Researcher: Which surface does this 67-residue minibinder cover on the DUF1795 domain-containing protein from Variovorax paradoxus?

The target is: MKLEHGVTINMPVDWIPSNSAGRQAMLGKMMSTSGDAERIARGESTTTTLLARHVGPQPFGTSVRIVSQPHNASEINITTVTEDDLRAYSKQAETLMSNTLRSLNMELLKLSPLRRVKLAGRPALFSEAVETTPRGNLYVRQYIVATSDHNFRVTFHMQDSERATWMPMVELMERSIKLAD

The starting binder is: MSDDDLDKSNLKVELFFAKRKNKDGEEEPFAFIIVYFPDGRKIFFHDDDGKLRKYVFDEDGDLVKEV

The two are predicted to dock like this:
């Protein structure tokens, strides 16, 4: 499956892309509203490149989302971010995620530190989490990876109790991702 | 059409990592969260000096509520 901005991913047959109406510069608008993020809201450049979900009985429990954005000054720099900065991000993320989930009557059960990995043969940042929901726990995997022109965020959600079912498909999708410069 | 079943039964929580300028003009780590609702609304959460701040956006990306 070929996506915008030179991204390709192999989708299993049971994973159906959703029609997304939102090709909005949502991230830019939200960042400018929250203070000094104005400079990243210079255009309508944030694009949901893919949202796909499994067609099974729980359509929101199992999904993949790929979001792209042209490079900007507010994005994390994957190759230059220091280990001290990764620790700071990880500490902020744990506190923020716990408080956010509690405000929604959910709980954060686990959040890994943000760490360096490879995706599509490129340096990437990776984190994983387990969170409660009213319908069961979700296991979440997130990658941040870049080309010369764009920053990409790849997020997988699955029911935590069904990891054995979904992880083989998710690993195939992860290995199939290609990015063109 | 997938509008009714797709977004109404559960939310998705995504964590983002960015940079922002502090009051001295220096860049600092800035993590934030977007919660996606089935009806297309989104809520932006961040920590503001120990307080959880939230901004509610409609499906078009326009701010409709701030807490």
């Amino acid at each position: 499956m070929k996506l915008e901005h030179g991204v390709t991913i192999n989708m299993p047959v049971d994973w159906i892309p959703s029609n997304s109406a939102g090709r909005q510069a949502m991230l830019g608008k939200m960042m400018s509203t929250s203070g000094d993020a104005e400079r990243i809201a210079r255009g309508e450049s944030t694009t949901t490149t893919l949202l796909a979900r499994h067609v099974g009985p729980q359509p929101f429990g199992t999904s993949v989302r790929i979001v792209s954005q042209p490079h900007n000054a507010s994005e994390i720099n994957i190759t230059t971010v220091t280990e001290d900065d990764l620790r700071a991000y990880s500490k902020q993320a744990e506190t923020l995620m716990s408080n956010t989930l509690r405000s929604l009557n959910m709980e954060l059960l686990k959040l890994s530190p943000l760490r360096r990995v490879k995706l599509a043969g490129r340096p990437a940042l990776f984190s994983e989490a387990v969170e409660t929901t009213p319908r069961g726990n979700l296991y979440v995997r997130q990658y941040i990876v870049a080309t010369s022109d764009h920053n990409f965020r790849v997020t997988f959600h699955m029911q935590d109790s069904e990891r054995a079912t979904w992880m083989p498909m998710v690993e195939l999708m992860e290995r199939s991702i290609k990015l063109a410069d | 059409m997938s509008d009714d079943d797709l977004d109404k039964s559960n939310l998705k929580v995504e964590l983002f990592f960015a940079k922002r300028k502090n009051k001295d003009g220096e860049e600092e780590p800035f993590a934030f969260i977007i919660v996606y609702f089935p009806d297309g609304r989104k809520i932006f959460f961040h920590d503001d000096d120990g307080k959880l701040r939230k901004y509610v956006f409609d499906e078009d990306g326009d701010l409709v509520k701030e807490v």

Modeller: It covers greasy helical patches around target M30 and M97, and a more polar sheet bearing target R65, R153 and H157. All structures and binding effects here are computed, not measured.

Researcher: Binder I33, in strand 4, rests against target L96, M97 and T100. Should the I33V variant bind worse than the start?

Modeller: No, it is predicted to bind about the same, and the parent sequence stays. Valine reaches the same residues, so the extra methyl seems dispensable.

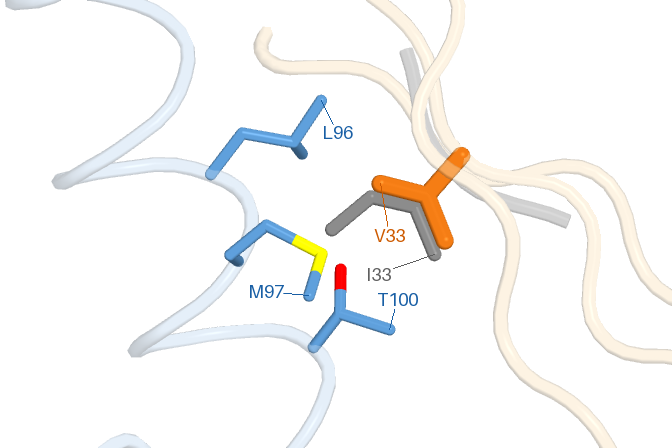
I33V, with the old side chain gray, the new one orange, and target L96, M97 and T100 blue. The close-ups each come from a single predicted structure, whose polar contacts are dashed; the text counts only contacts that most of the models share.

Researcher: Binder loop residue G61 grazes target M26 and K29. True or false: G61D would outperform the parent sequence.

Modeller: False, the predictions tie. Aspartate sits closer against both and its backbone hydrogen-bonds to target K29, with no evident benefit.

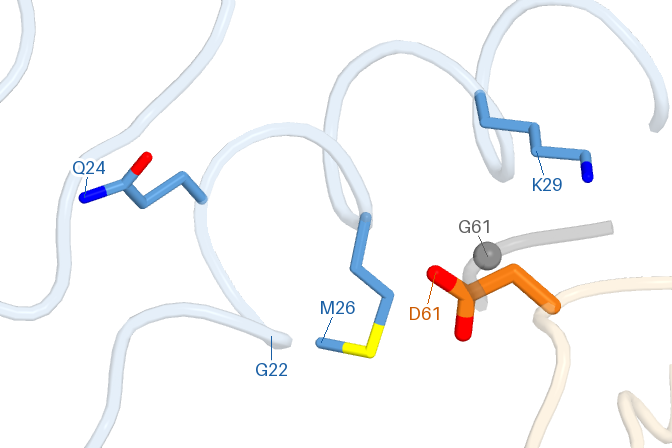
G61D beside target M26 and K29.

Researcher: Binder F30, in a loop, only brushes target Y89 and Q92. Is F30N going to bind worse?

Modeller: No, better in the prediction, so it joins the parent sequence. Asparagine hardly meets target Q92, but binder K19 gains contact with target A73 and Y89, and binder F17 trades target Y89 for S127. Removing an underused ring may let its neighbours settle.

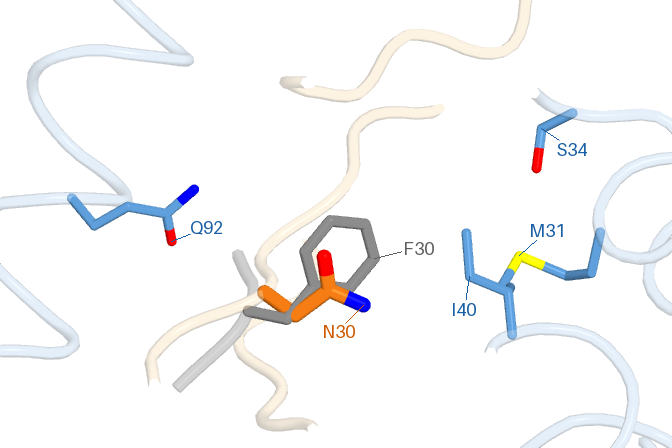
F30N with target M31, S34, I40 and Q92.

Researcher: Binder K12, in strand 1, lies against target G61 and H157. What is the effect of K12E?

Modeller: Neutral, as modelled. Glutamate forms salt bridges with target R53 and R65, but binder E14 loses its own to R65, which may cancel the gain.

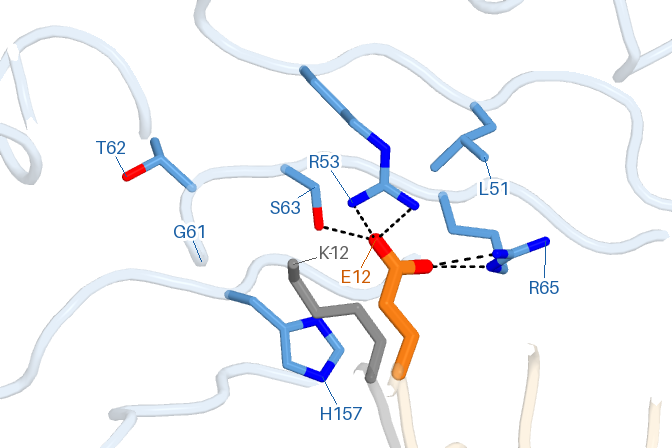
K12E near target R53, S63, R65 and H157.

Researcher: K12G/F57Y removes that lysine and alters a strand 6 ring touching target M30. Should it bind worse?

Modeller: Yes, predicted binding is worse. Glycine keeps no steady contact, tyrosine meets target L27 and M30, and the binder shifts. Glycine may loosen the strand, though neither swap is isolated.

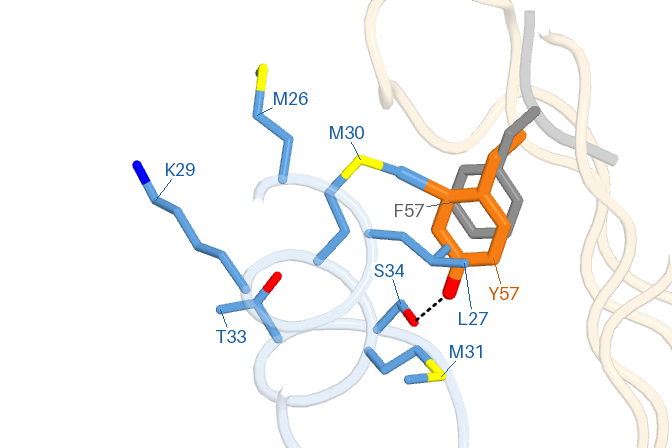
F57Y among target L27, K29 and M30.

Researcher: Binder V13, in strand 1, nestles against target M97 and L101, its backbone bonded to target H157. True or false: V13E would outperform the parent sequence.

Modeller: False, it is predicted to bind far worse. Glutamate keeps only target M97 of those partners and approaches target E131. A negative charge in a greasy site, next to another acid, is the likely cost.

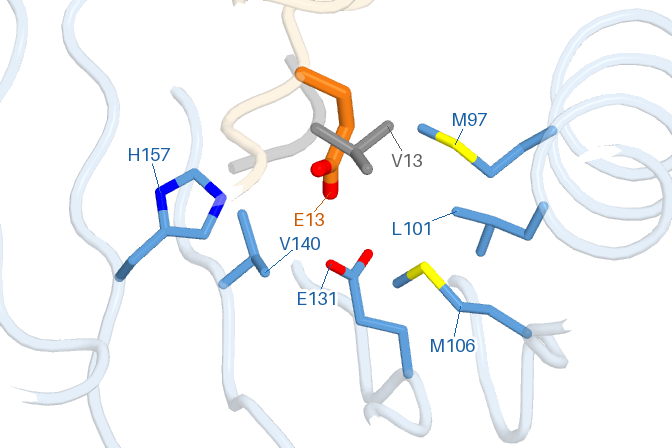
V13E with target M97, L101, E131 and H157.

Researcher: Binder loop residue A31 touches target A93 and bonds through its backbone to target Q92. Is A31V/G61D, which also replaces the glycine near target M26, going to bind worse?

Modeller: No, about equally, by prediction. Valine adds packing with target Y89 and Q92, and aspartate meets target M26. The binder shifts and its L15 leaves target L111, perhaps offsetting that.

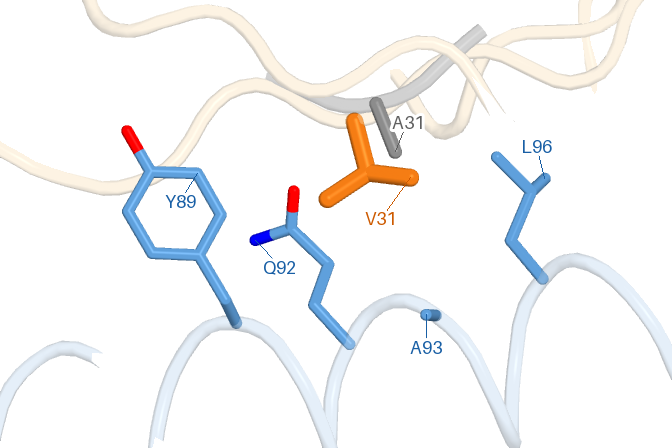
A31V beside target Y89, Q92 and A93.

Researcher: V13T/G61D changes the valine on target M97 and L101, plus that same glycine. What is the effect?

Modeller: Negative, as computed. Threonine hydrogen-bonds to target E131 but loses L101, while aspartate contacts target M26 and K29. Since G61D alone is neutral in the starting binder, lost hydrophobic contact is the likelier cause.

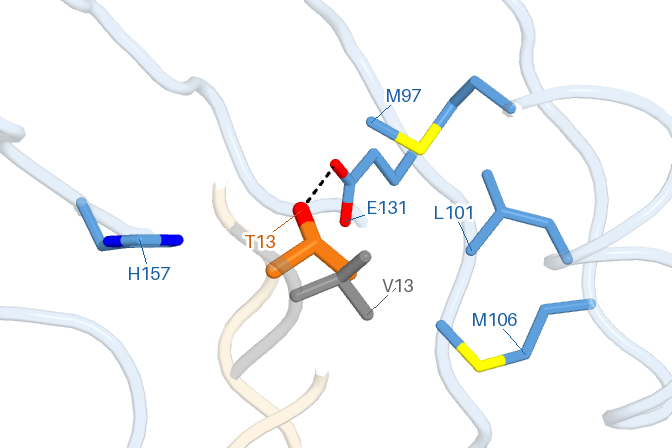
V13T near target M97, L101 and E131.

Researcher: With F30N in place, should I33V, trimming the side chain on target L96, M97 and T100, bind worse?

Modeller: No, the prediction is again about the same. Valine keeps those partners, so either branched side chain seems adequate.

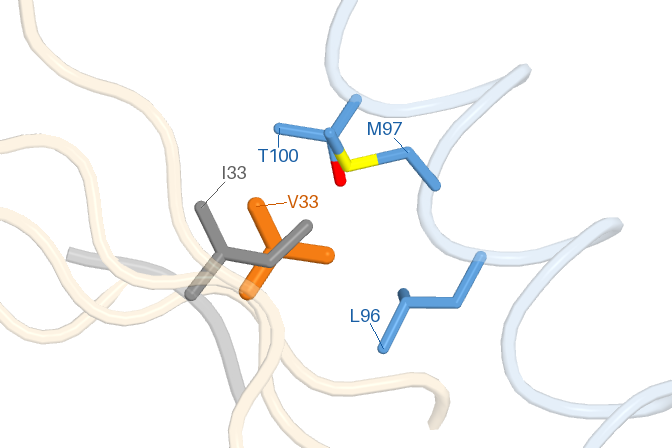
I33V against target L96, M97 and T100.

Researcher: Binder V13 touches target M97 and L101, and binder I34, in strand 4, touches target L27 and M30. True or false: V13L/I34V would outperform the parent sequence.

Modeller: False, it is expected to bind far worse. Leucine keeps the packing partners but loses the backbone bond to target H157, and binder V34 makes no lasting contact. Crowding at one site, a gap at the other, or both could be responsible.

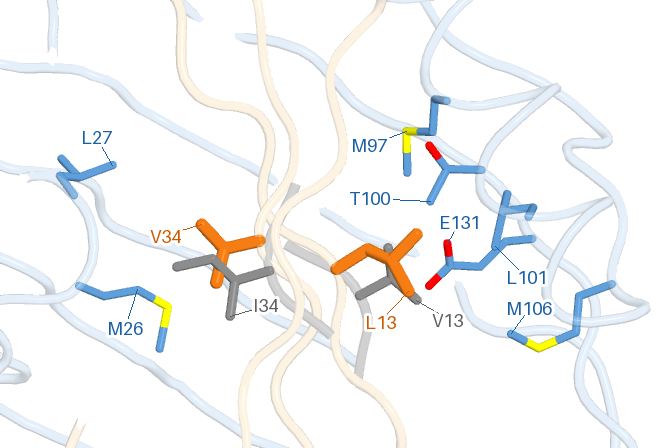
V13L/I34V with target L27, M97 and L101.

Researcher: Binder loop residue K8 leans on target L104, while binder G61 skims target M26 and K29. Is K8Y/G61D going to bind worse?

Modeller: No, better as modelled, and both swaps enter the parent sequence. Tyrosine only grazes target P134, while aspartate rests on target M26 and bonds through its backbone to target K29. Similar aspartate contacts bring no gain earlier, and K8Y never appears alone, so the credit stays with the pair.

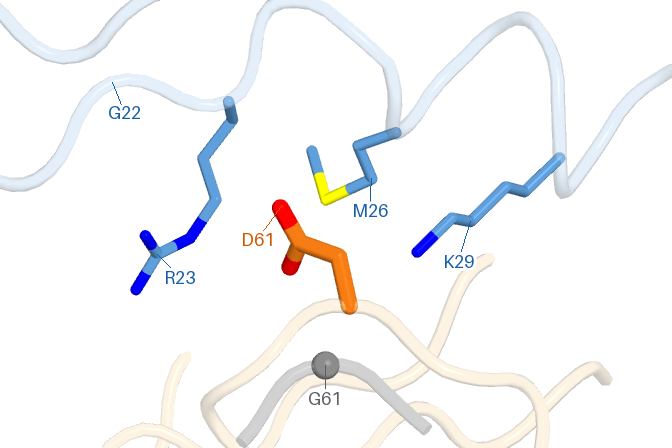
G61D near target R23, M26 and K29.

Researcher: What is the effect of I33E, at the binder position covering target L96, M97 and T100?

Modeller: Negative, in the prediction. Glutamate keeps those neighbours and hydrogen-bonds to target T100, but that probably cannot repay the cost of taking a charge out of water.

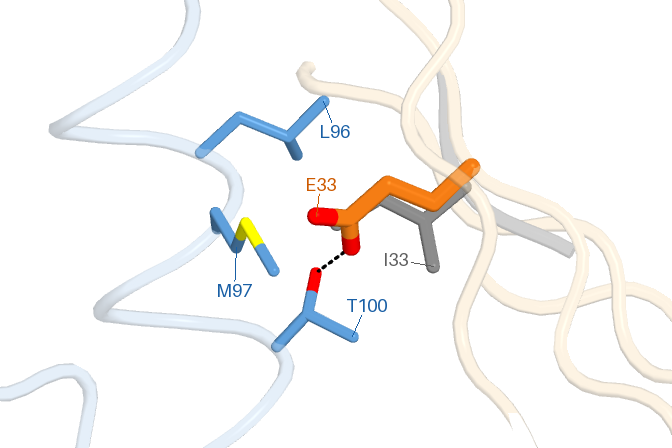
I33E beside target L96, M97 and T100.

Researcher: Binder L11, in a loop, touches target M106. Should L11I bind worse?

Modeller: No, about the same is expected. Isoleucine also reaches target M106, suggesting some tolerance of shape here.

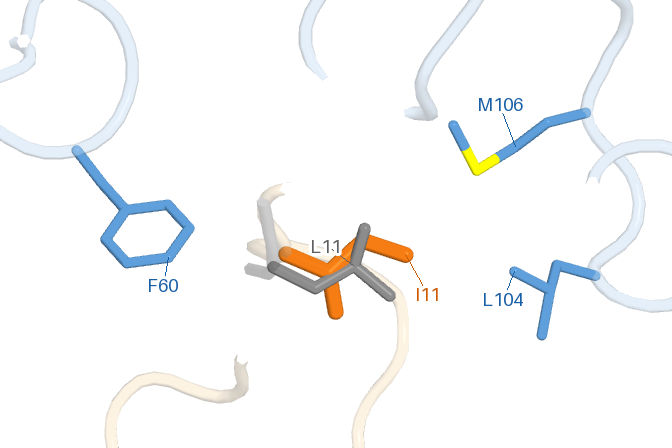
L11I with target F60, L104 and M106.

Researcher: Binder L15, in strand 1, contacts target A93 and L111, its backbone bonded to target Q142. Binder loop residue A18 meets target S74. True or false: L15I/A18G would outperform the parent sequence.

Modeller: False, it is predicted to underperform. Isoleucine trades target L111 for L96 and M97, its backbone bond moving to target R153, and glycine merely skims target A73 and E75. Altered branching or a looser loop could explain it.

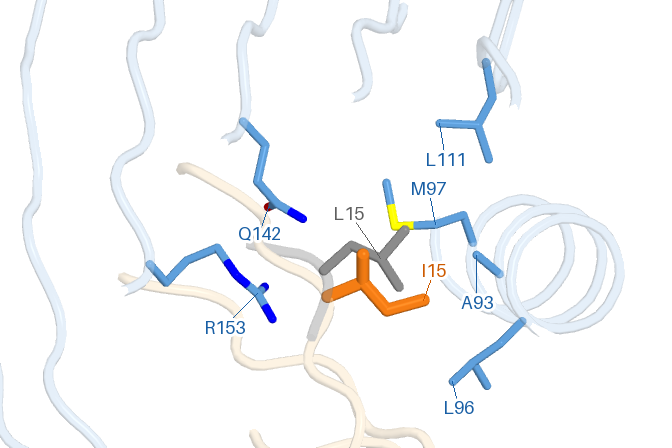
L15I among target A93, M97, L111, Q142 and R153.

Researcher: Binder Y8 brushes target P134, and binder F45, in strand 5, sits on target T100. Is Y8L/F45M going to bind worse?

Modeller: Yes, worse by prediction. Leucine contacts target N105 and P134, and methionine retains target T100. However, binder L11 leaves target M106 and binder V13 loses its bond to target H157, so the cost may be indirect.

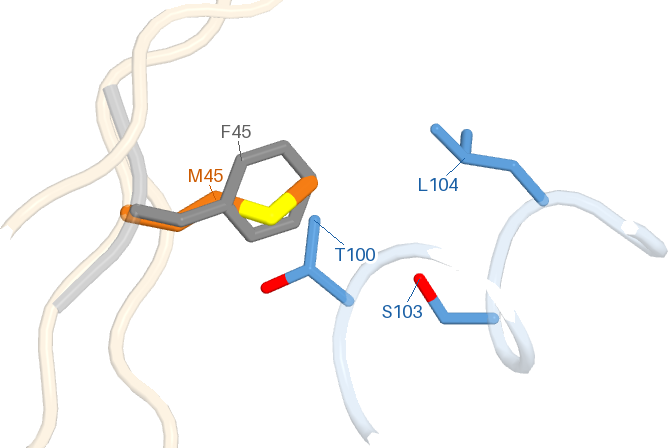
F45M beside target T100, S103 and L104.

Researcher: Binder K42, in strand 5, touches target M26 near the similarly charged target R23. What does K42R do?

Modeller: Neutral is the predicted effect. Arginine keeps target M26, and losing the close approach to target R23 seems to matter little.

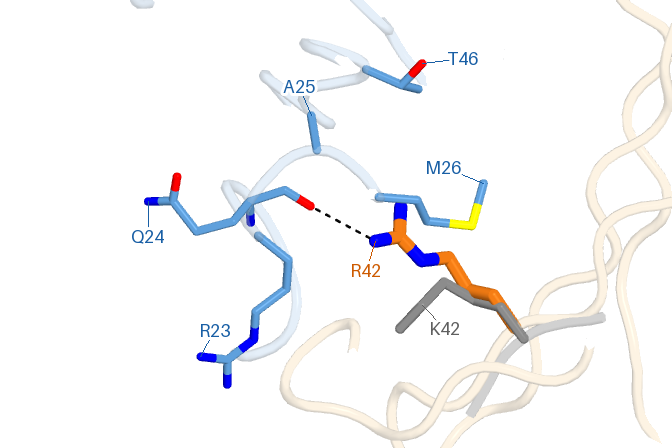
K42R near target R23 and M26.

Researcher: V13T/A31V changes the valine on target M97 and L101 and the alanine on target Q92 and A93. Should it bind worse?

Modeller: No, about the same as computed. Threonine exchanges its greasy partners for a hydrogen bond to target E131, while binder V31 spreads onto target Y89 and L96. That extra packing may compensate.

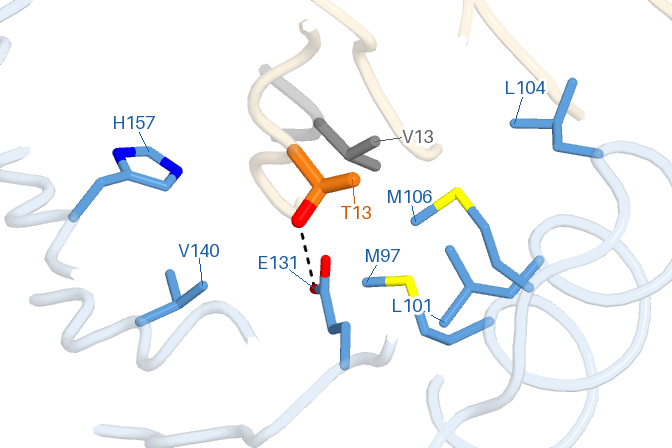
V13T with target M97, L101, E131 and H157.

Researcher: Binder F57, in strand 6, now covers target K29 and M30. True or false: F57L would outperform the parent sequence.

Modeller: False, its modelled binding is worse. Leucine keeps only target M30, and binder strand 1 loses hydrogen bonds to target T155 and H157. The broader ring may help seat the whole binder.

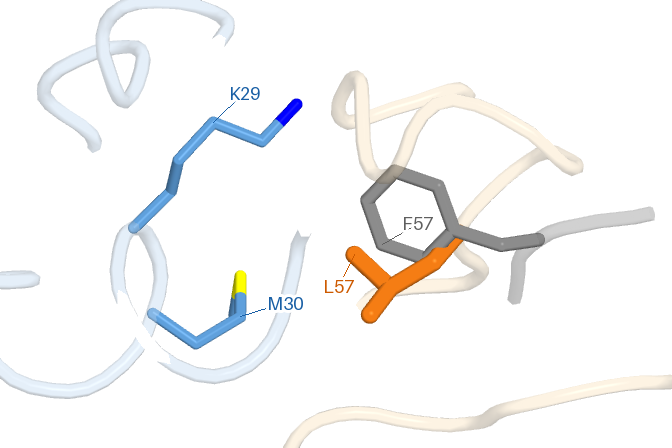
F57L beside target K29 and M30.

Researcher: Which design comes out best overall?

Modeller: The one carrying K8Y/F30N/G61D, which is predicted to bind better than the start, with a confidently modelled interface.

Its sequence is: MSDDDLDYSNLKVELFFAKRKNKDGEEEPNAFIIVYFPDGRKIFFHDDDGKLRKYVFDEDDDLVKEV

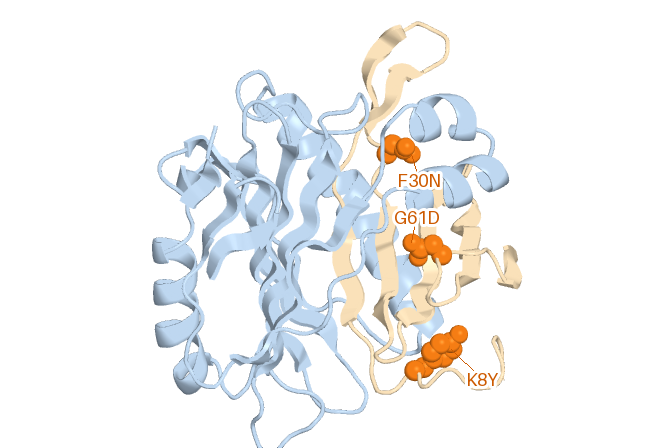
The final complex, with the target pale blue, the binder pale orange and the K8Y/F30N/G61D side chains as orange spheres.

Researcher: What does this target want from a binder?

Modeller: The predictions favor a strand 1 that alternates in chemistry. Binder K12 and E14 face target S63, R65 and T155 in the sheet, while hydrophobic binder V13 and L15 meet target M97, L101, A93 and L111. Binder F17 and K19 extend the interface, though no variant tests them.

They also favor isoleucine or valine at binder position 33 and phenylalanine at 57. In the binder's loops, they prefer asparagine to phenylalanine at 30, and tyrosine at 8 paired with aspartate at 61.

They disfavor glutamate at binder positions 13 and 33, leucine at 57, and the pairs K12G/F57Y, L15I/A18G, Y8L/F45M and especially V13L/I34V. Threonine at 13 ties at best, a reminder that a new hydrogen bond need not improve predicted binding.